The starting design was an antibody Fv that sat against the FAD assembly factor SdhE mainly through CDR-H2, with support from CDR-H3 and CDR-L3. All structures and binding effects described here were computed by a model, and experiments might show otherwise.

Target sequence: MDEARIKRLRWRTRRGTRELDALFGGWLDERFAGADEAQRQAFEELLDVQDPDLWDWVMGHAKATRPDWQAIIDDIRSRHRL

Starting design: VH: EVQLVESGAEVKKPGSSVKVSCKASGGTSKVYLSSWVRQAPGQGLEWMGRIFPRLGIPRYAQKFQGRVTITADESTSTAYMELSSLRSEDTAVYYCARALLDKRPSFLQYWGQGTTVTVSS VL: QSALTQPASVSGSLGQSVTISCTGTSSDVGRYSYFSWYQQHPGKAPNLMIYDTNRSSGVSNRFSGSKSGNTASLTISGLQAEDEADYYCSSSTDNFDSVFGGGTKLTVL

Numbering is sequential along each chain. The prefixes H: and L: mark the antibody's heavy and light chains, and unprefixed residues belong to SdhE.

In CDR-H2, H:R50 formed a salt bridge with E19, which was also flanked by H:F52, H:L55 and H:I57. H:R54 and H:R59 lay near R81 and R18, respectively, and framework residue H:E74 paired with R81. From CDR-H3, H:L101 rested on M59 and H:R104 formed a salt bridge with D56. In CDR-L3, L:N95 met G16 and T17, while L:F96 lay against W55.

## Design 1: H:F52Y and L:N95S

The mutations H:F52Y and L:N95S together ranked far lower than the start. H:F52 had nestled among E19, W55 and M59, and L:N95 had hydrogen-bonded to the G16 backbone. An added hydroxyl may have been hard to bury, or serine too short to reach, but no reliable pose emerged to test either idea.

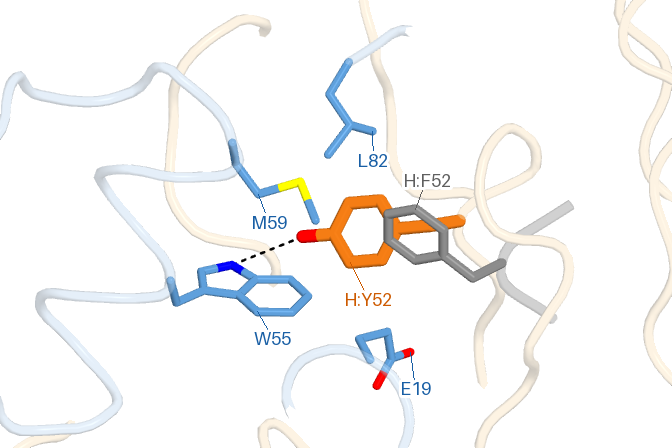
H:F52Y beside E19, W55, M59 and L82, with the old side chain gray, the new one orange and target residues blue. Here and below, any dashes link polar atoms that lie close in one sampled model; the description keeps to bonds found in a majority of the models.

## Design 2: Three CDR-H2 positions

Combining H:F52W, H:L55N and H:I57V sharply decreased predicted affinity. The original residues had covered a surface that included R18, E19, L23, W55, M59 and H80. Enlarging one, making another polar and shortening the third plausibly spoiled that fit, although the model could not place this design with confidence.

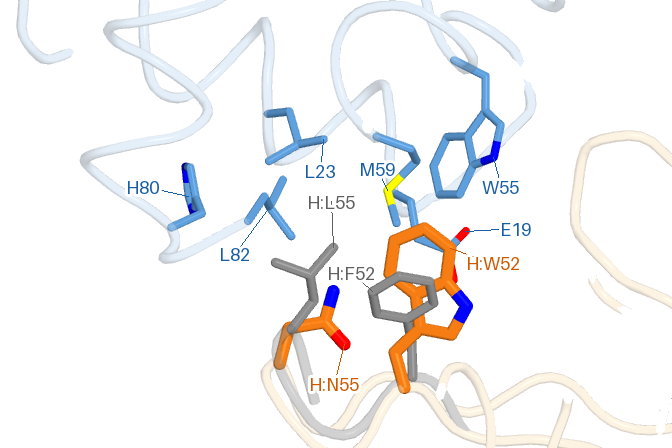
H:F52W and H:L55N, overlaid on the earlier pose, with E19, L23, W55, M59, H80 and L82.

## Design 3: Three CDR-H3 positions

With H:L101P, H:R104Y and H:Q109E, the design scored below the start. H:L101 had touched M59 and made a backbone hydrogen bond to H61, whereas H:Q109 had no lasting contact. Proline restricts the backbone, and tyrosine cannot replace the salt bridge to D56. Either could have mattered, but the new pose was uncertain.

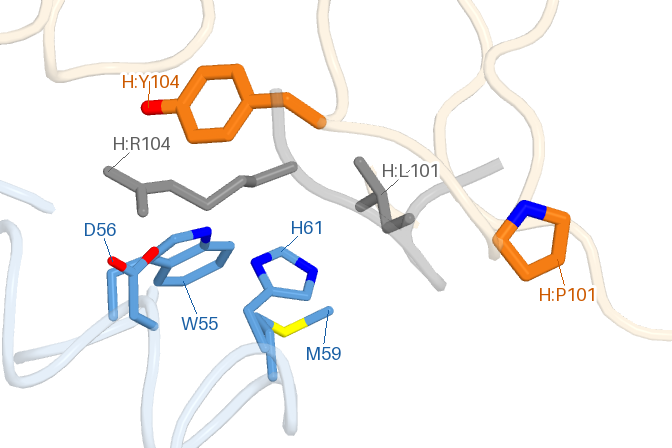
H:R104Y and H:L101P, overlaid on the earlier pose, with W55, D56, M59 and H61.

## Design 4: H:I57Y and H:R104L

The pair H:I57Y and H:R104L was strongly disfavored by the calculation. A bulky ring replaced the isoleucine that had lain along R18 and E19, and leucine removed the charge that had paired with D56. Without a dependable structure, crowding and the loss of an ion pair remained only possible causes.

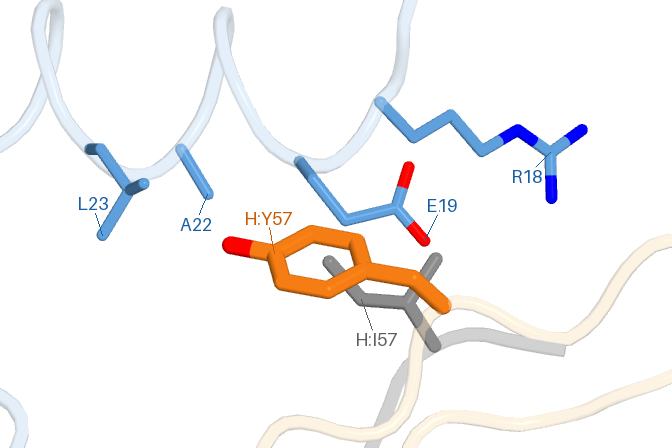
H:I57Y, overlaid on the earlier pose, with R18, E19, A22 and L23.

## Design 5: H:R54D and H:R104Y

H:R54D with H:R104Y left the antibody much less likely to bind, by the model. H:R54 had hydrogen-bonded to the backbone of R81 despite their like charges. Aspartate might seem a natural partner for R81, but it has much less reach, and the charge facing D56 was removed at the same time. No trustworthy pose was found.

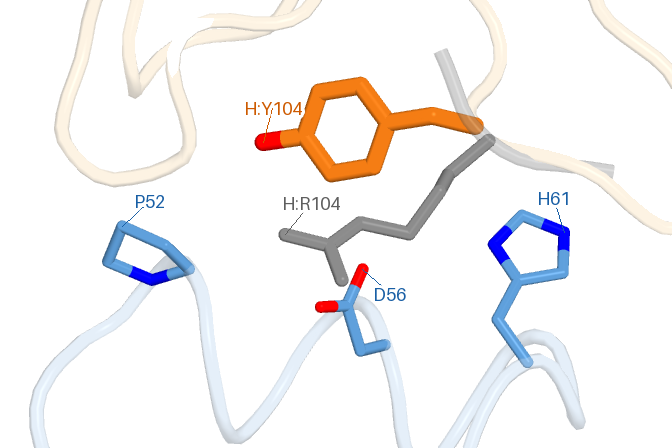
H:R104Y with P52, D56 and H61.

## Design 6: H:R59H

The single mutation H:R59H ranked far higher than the start. Arginine had held a positive charge close to R18, whereas the compact, largely neutral histidine settled against that residue, probably easing repulsion and improving fit. Nearby, H:F52 exchanged W55 for L82, H:L33 took up contact with W55, and L:N95 lost its bond to G16. This became the best design so far.

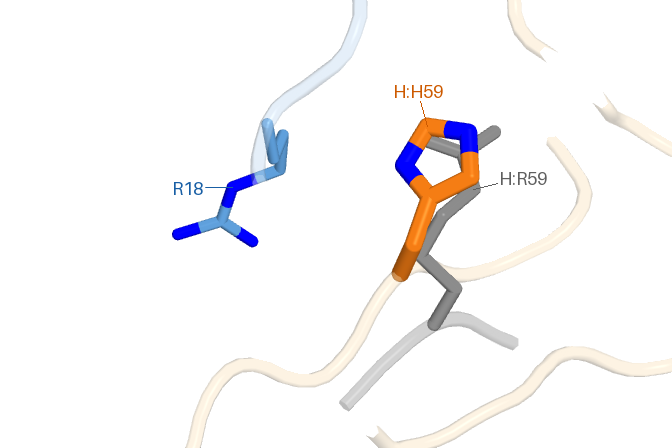
H:R59H beside R18.

## Design 7: CDR-H3 and CDR-L3

Adding H:S106N, L:D94G and L:F96L increased predicted affinity. L:L96 kept the phenylalanine's contacts with T17, P52 and W55 but no longer met D51. L:G94, like the aspartate before it, only grazed the target, though removing an acid near D51 may have helped. Neither H:S106 nor H:N106 made steady contact. Their separate effects were unresolved, and all three mutations were carried forward.

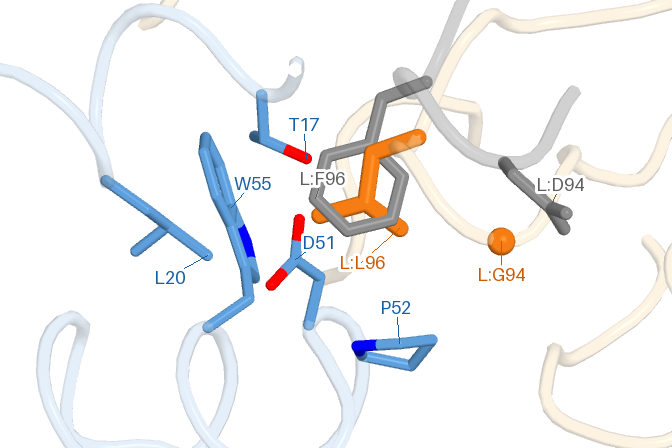
L:F96L and L:D94G with T17, L20, D51, P52 and W55.

## Design 8: H:R54K

H:R54K scored about level with the best design so far. Lysine gave up the hydrogen bond to the R81 backbone but lay against that residue, suggesting that a long, positively charged side chain could serve without the bond. The arginine was retained.

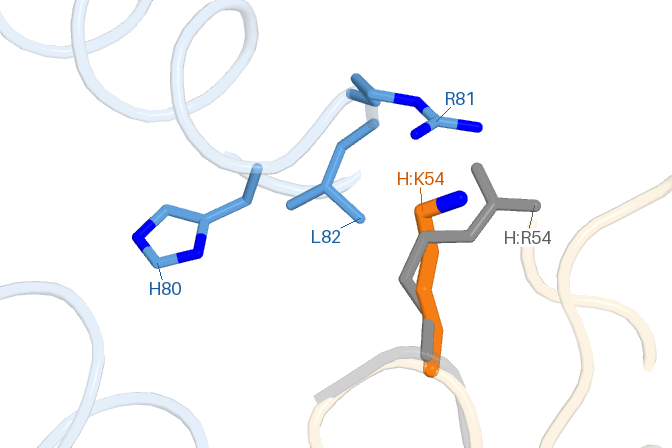
H:R54K with H80, R81 and L82.

## Design 9: H:D102P and H:F107Y

The calculation favored H:D102P with H:F107Y over Design 7. Proline preserved the backbone hydrogen bond to H61 and added contact with G60 and H61, while H:Y107, like the phenylalanine, had no steady partner. H61 lost backbone bonds with H:L101 and H:K103 but gained a hydrogen bond with H:R104. Proline may have stiffened CDR-H3 in a shape suited to this target loop. Both mutations entered the best design so far.

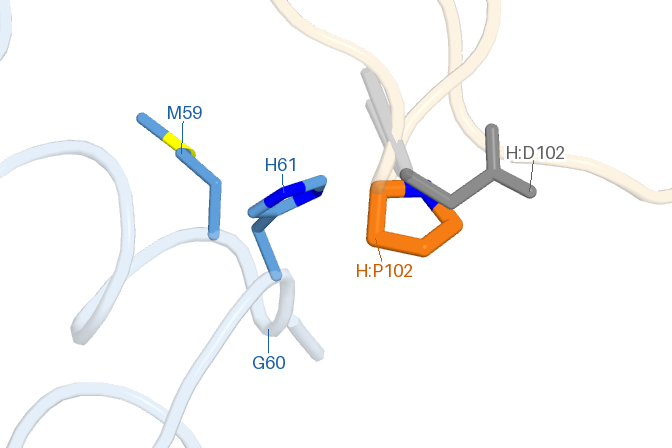
H:D102P with M59, G60 and H61.

## Design 10: Mutations in three loops

A design carrying H:I57L, H:L101P and L:R31L scored far below Design 9. Isoleucine had fitted against R18, E19 and A22, but leucine, which branches farther from the backbone, only brushed R18 and A22. Proline lost the contact with M59, and the light-chain position had no steady contact before or after. The lost packing was the likeliest cause.

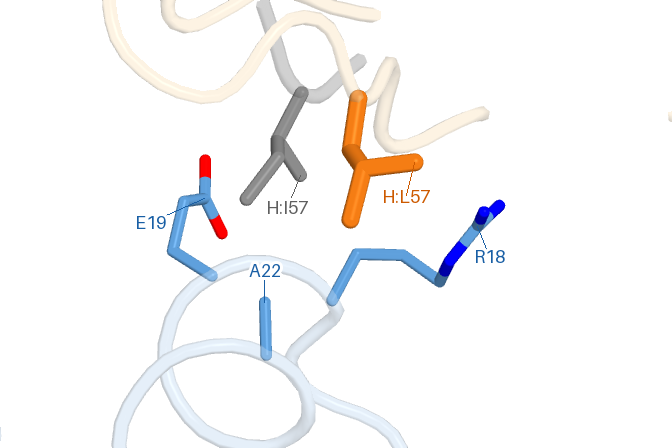
H:I57L with R18, E19 and A22.

## Design 11: H:H59R and H:P102D

Predicted affinity decreased steeply with the reversions H:H59R and H:P102D. Histidine had touched T17 and R18 and hydrogen-bonded to the R18 backbone, whereas arginine kept only the packing against R18. Aspartate scarcely reached H61, where proline had both packed and bonded. Both sites loosened, so each may have contributed.

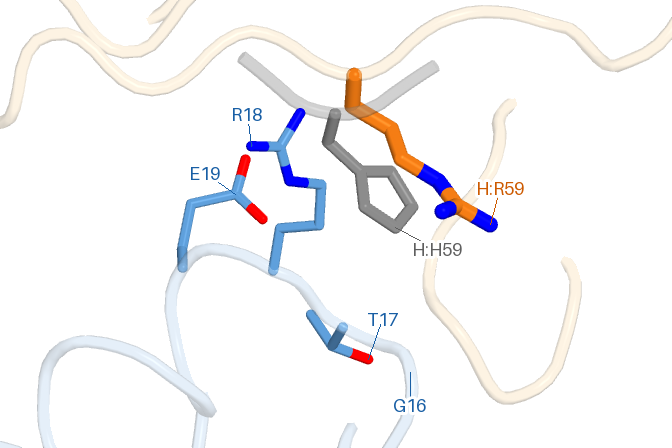
H:H59R with G16, T17, R18 and E19.

## Design 12: Three reversions

Introducing H:H59R, H:N106S and L:L96F gave a design that ranked lower than Design 9. Arginine again brought like charge near R18, phenylalanine kept W55 but not T17 or P52, and H:S106 had no steady contact. The whole pose shifted, with H:F52 leaving M59 and L82 for W55, which made the cost hard to assign to any one mutation.

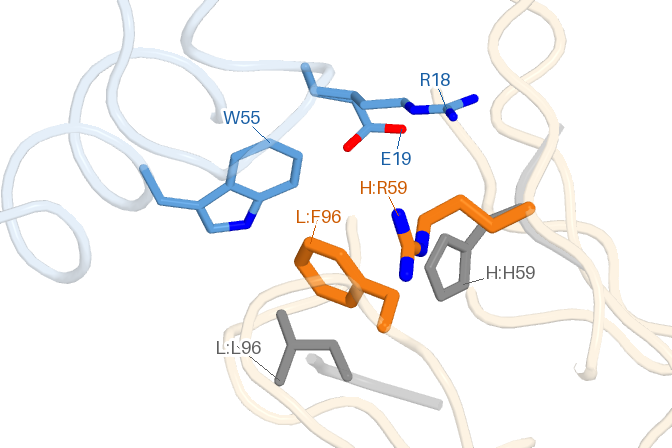
L:L96F and H:H59R with R18, E19 and W55, the earlier binder overlaid on the new pose.

## Design 13: Glutamine and tyrosines in CDR-H2

Together, H:R54Q, H:I57Y and H:H59Y were heavily disfavored by the calculation. Glutamine stayed against R81 but lost the backbone bond. H:Y57 retained only A22, and H:Y59 made just glancing contact with R18. The stretch from T17 to A22 may have been a poor match for large rings, though the charge lost with H:R54Q could also have counted.

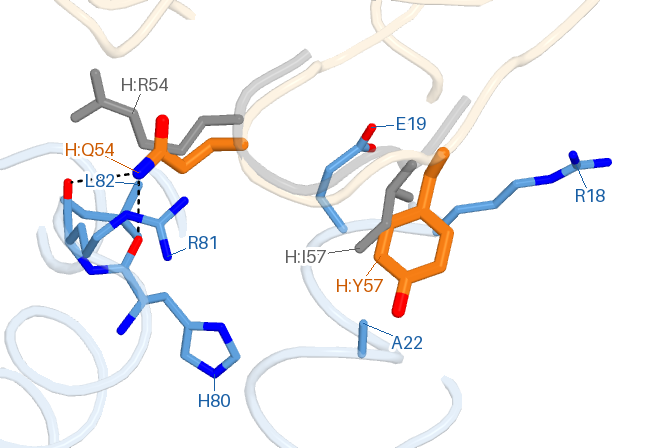
H:R54Q and H:I57Y with R18, E19, A22, H80, R81 and L82.

## Design 14: H:R54Y

On its own, H:R54Y ranked far lower than the best design so far. Tyrosine lost both the hydrogen bond and the packing with R81, and only skimmed H80. The bond between H:R104 and H61 also disappeared. Since lysine had been tolerated, this site appeared to prefer a long, flexible, basic side chain, despite the neighboring positive charge.

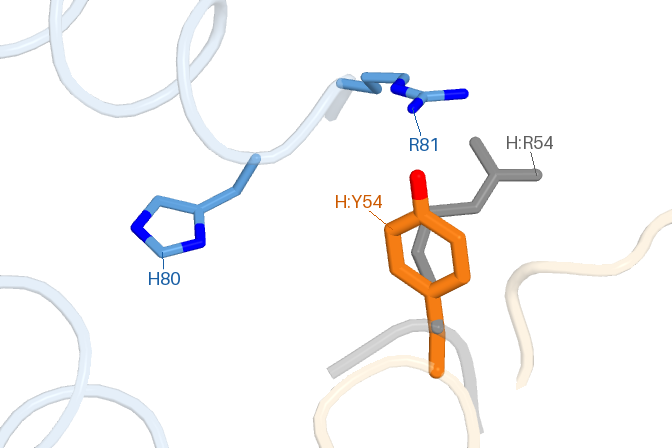
H:R54Y with H80 and R81.

## Design 15: H:P102E and L:L96F

By the model, H:P102E with L:L96F made the antibody far less likely to bind than Design 9. Glutamate kept the backbone bond to H61 but lost proline's close fit against G60 and H61, and H:R104 lost its bond to H61. Phenylalanine touched the same residues as leucine. The contacts thus pointed toward the loss of proline, although that mutation was not tested alone.

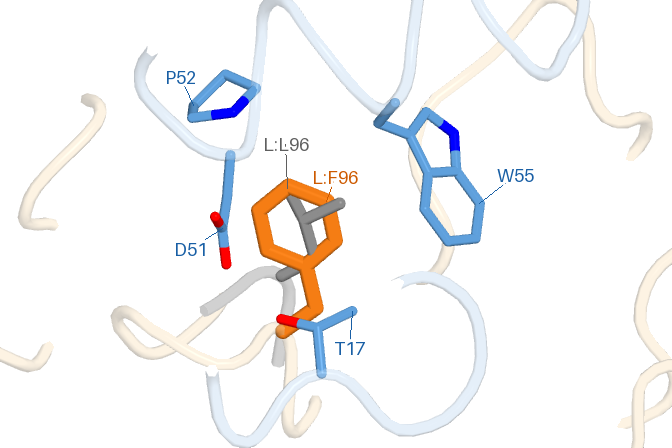
L:L96F with T17, D51, P52 and W55.

## The final design and what SdhE favored

Design 9 was the best overall and ranked far higher than the start. It carried H:R59H, H:D102P, H:S106N, H:F107Y, L:D94G and L:F96L.

Final design: VH: EVQLVESGAEVKKPGSSVKVSCKASGGTSKVYLSSWVRQAPGQGLEWMGRIFPRLGIPHYAQKFQGRVTITADESTSTAYMELSSLRSEDTAVYYCARALLPKRPNYLQYWGQGTTVTVSS VL: QSALTQPASVSGSLGQSVTISCTGTSSDVGRYSYFSWYQQHPGKAPNLMIYDTNRSSGVSNRFSGSKSGNTASLTISGLQAEDEADYYCSSSTGNLDSVFGGGTKLTVL

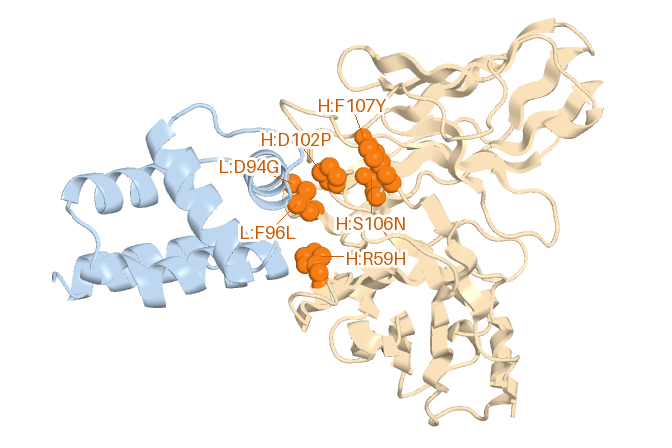
The final complex, with SdhE pale blue, the antibody pale orange and side chains that differ from the start as orange spheres.

The predictions favored a CDR-H2 that combined the H:R50 salt bridge to E19 with closely fitted hydrophobic side chains: H:F52 on E19, M59 and L82, H:L55 on L23 and H80, and H:I57 on R18, E19 and A22. The clearest preferences, each shown by single mutations, were a compact histidine at H:59 facing R18, and arginine or lysine at H:54 beside R81. Nearby like charges were therefore not, in themselves, a reason to mutate.

Across the rest of the site, the evidence came from combined mutations and the final contacts. The favored arrangement placed H:L101 on M59, H:P102 against G60 and H61, and the positive H:R104 between D56 and H61. Nonpolar H:L33, H:P105 and L:L96 gathered around W55, while L:Y34 hydrogen-bonded to D56 and the P52 backbone.

The calculation disfavored tyrosine at H:54 and arginine at H:59. It also disfavored every combination that enlarged H:F52, replaced H:I57, put proline at H:101, removed proline from H:102 or took the charge from H:104.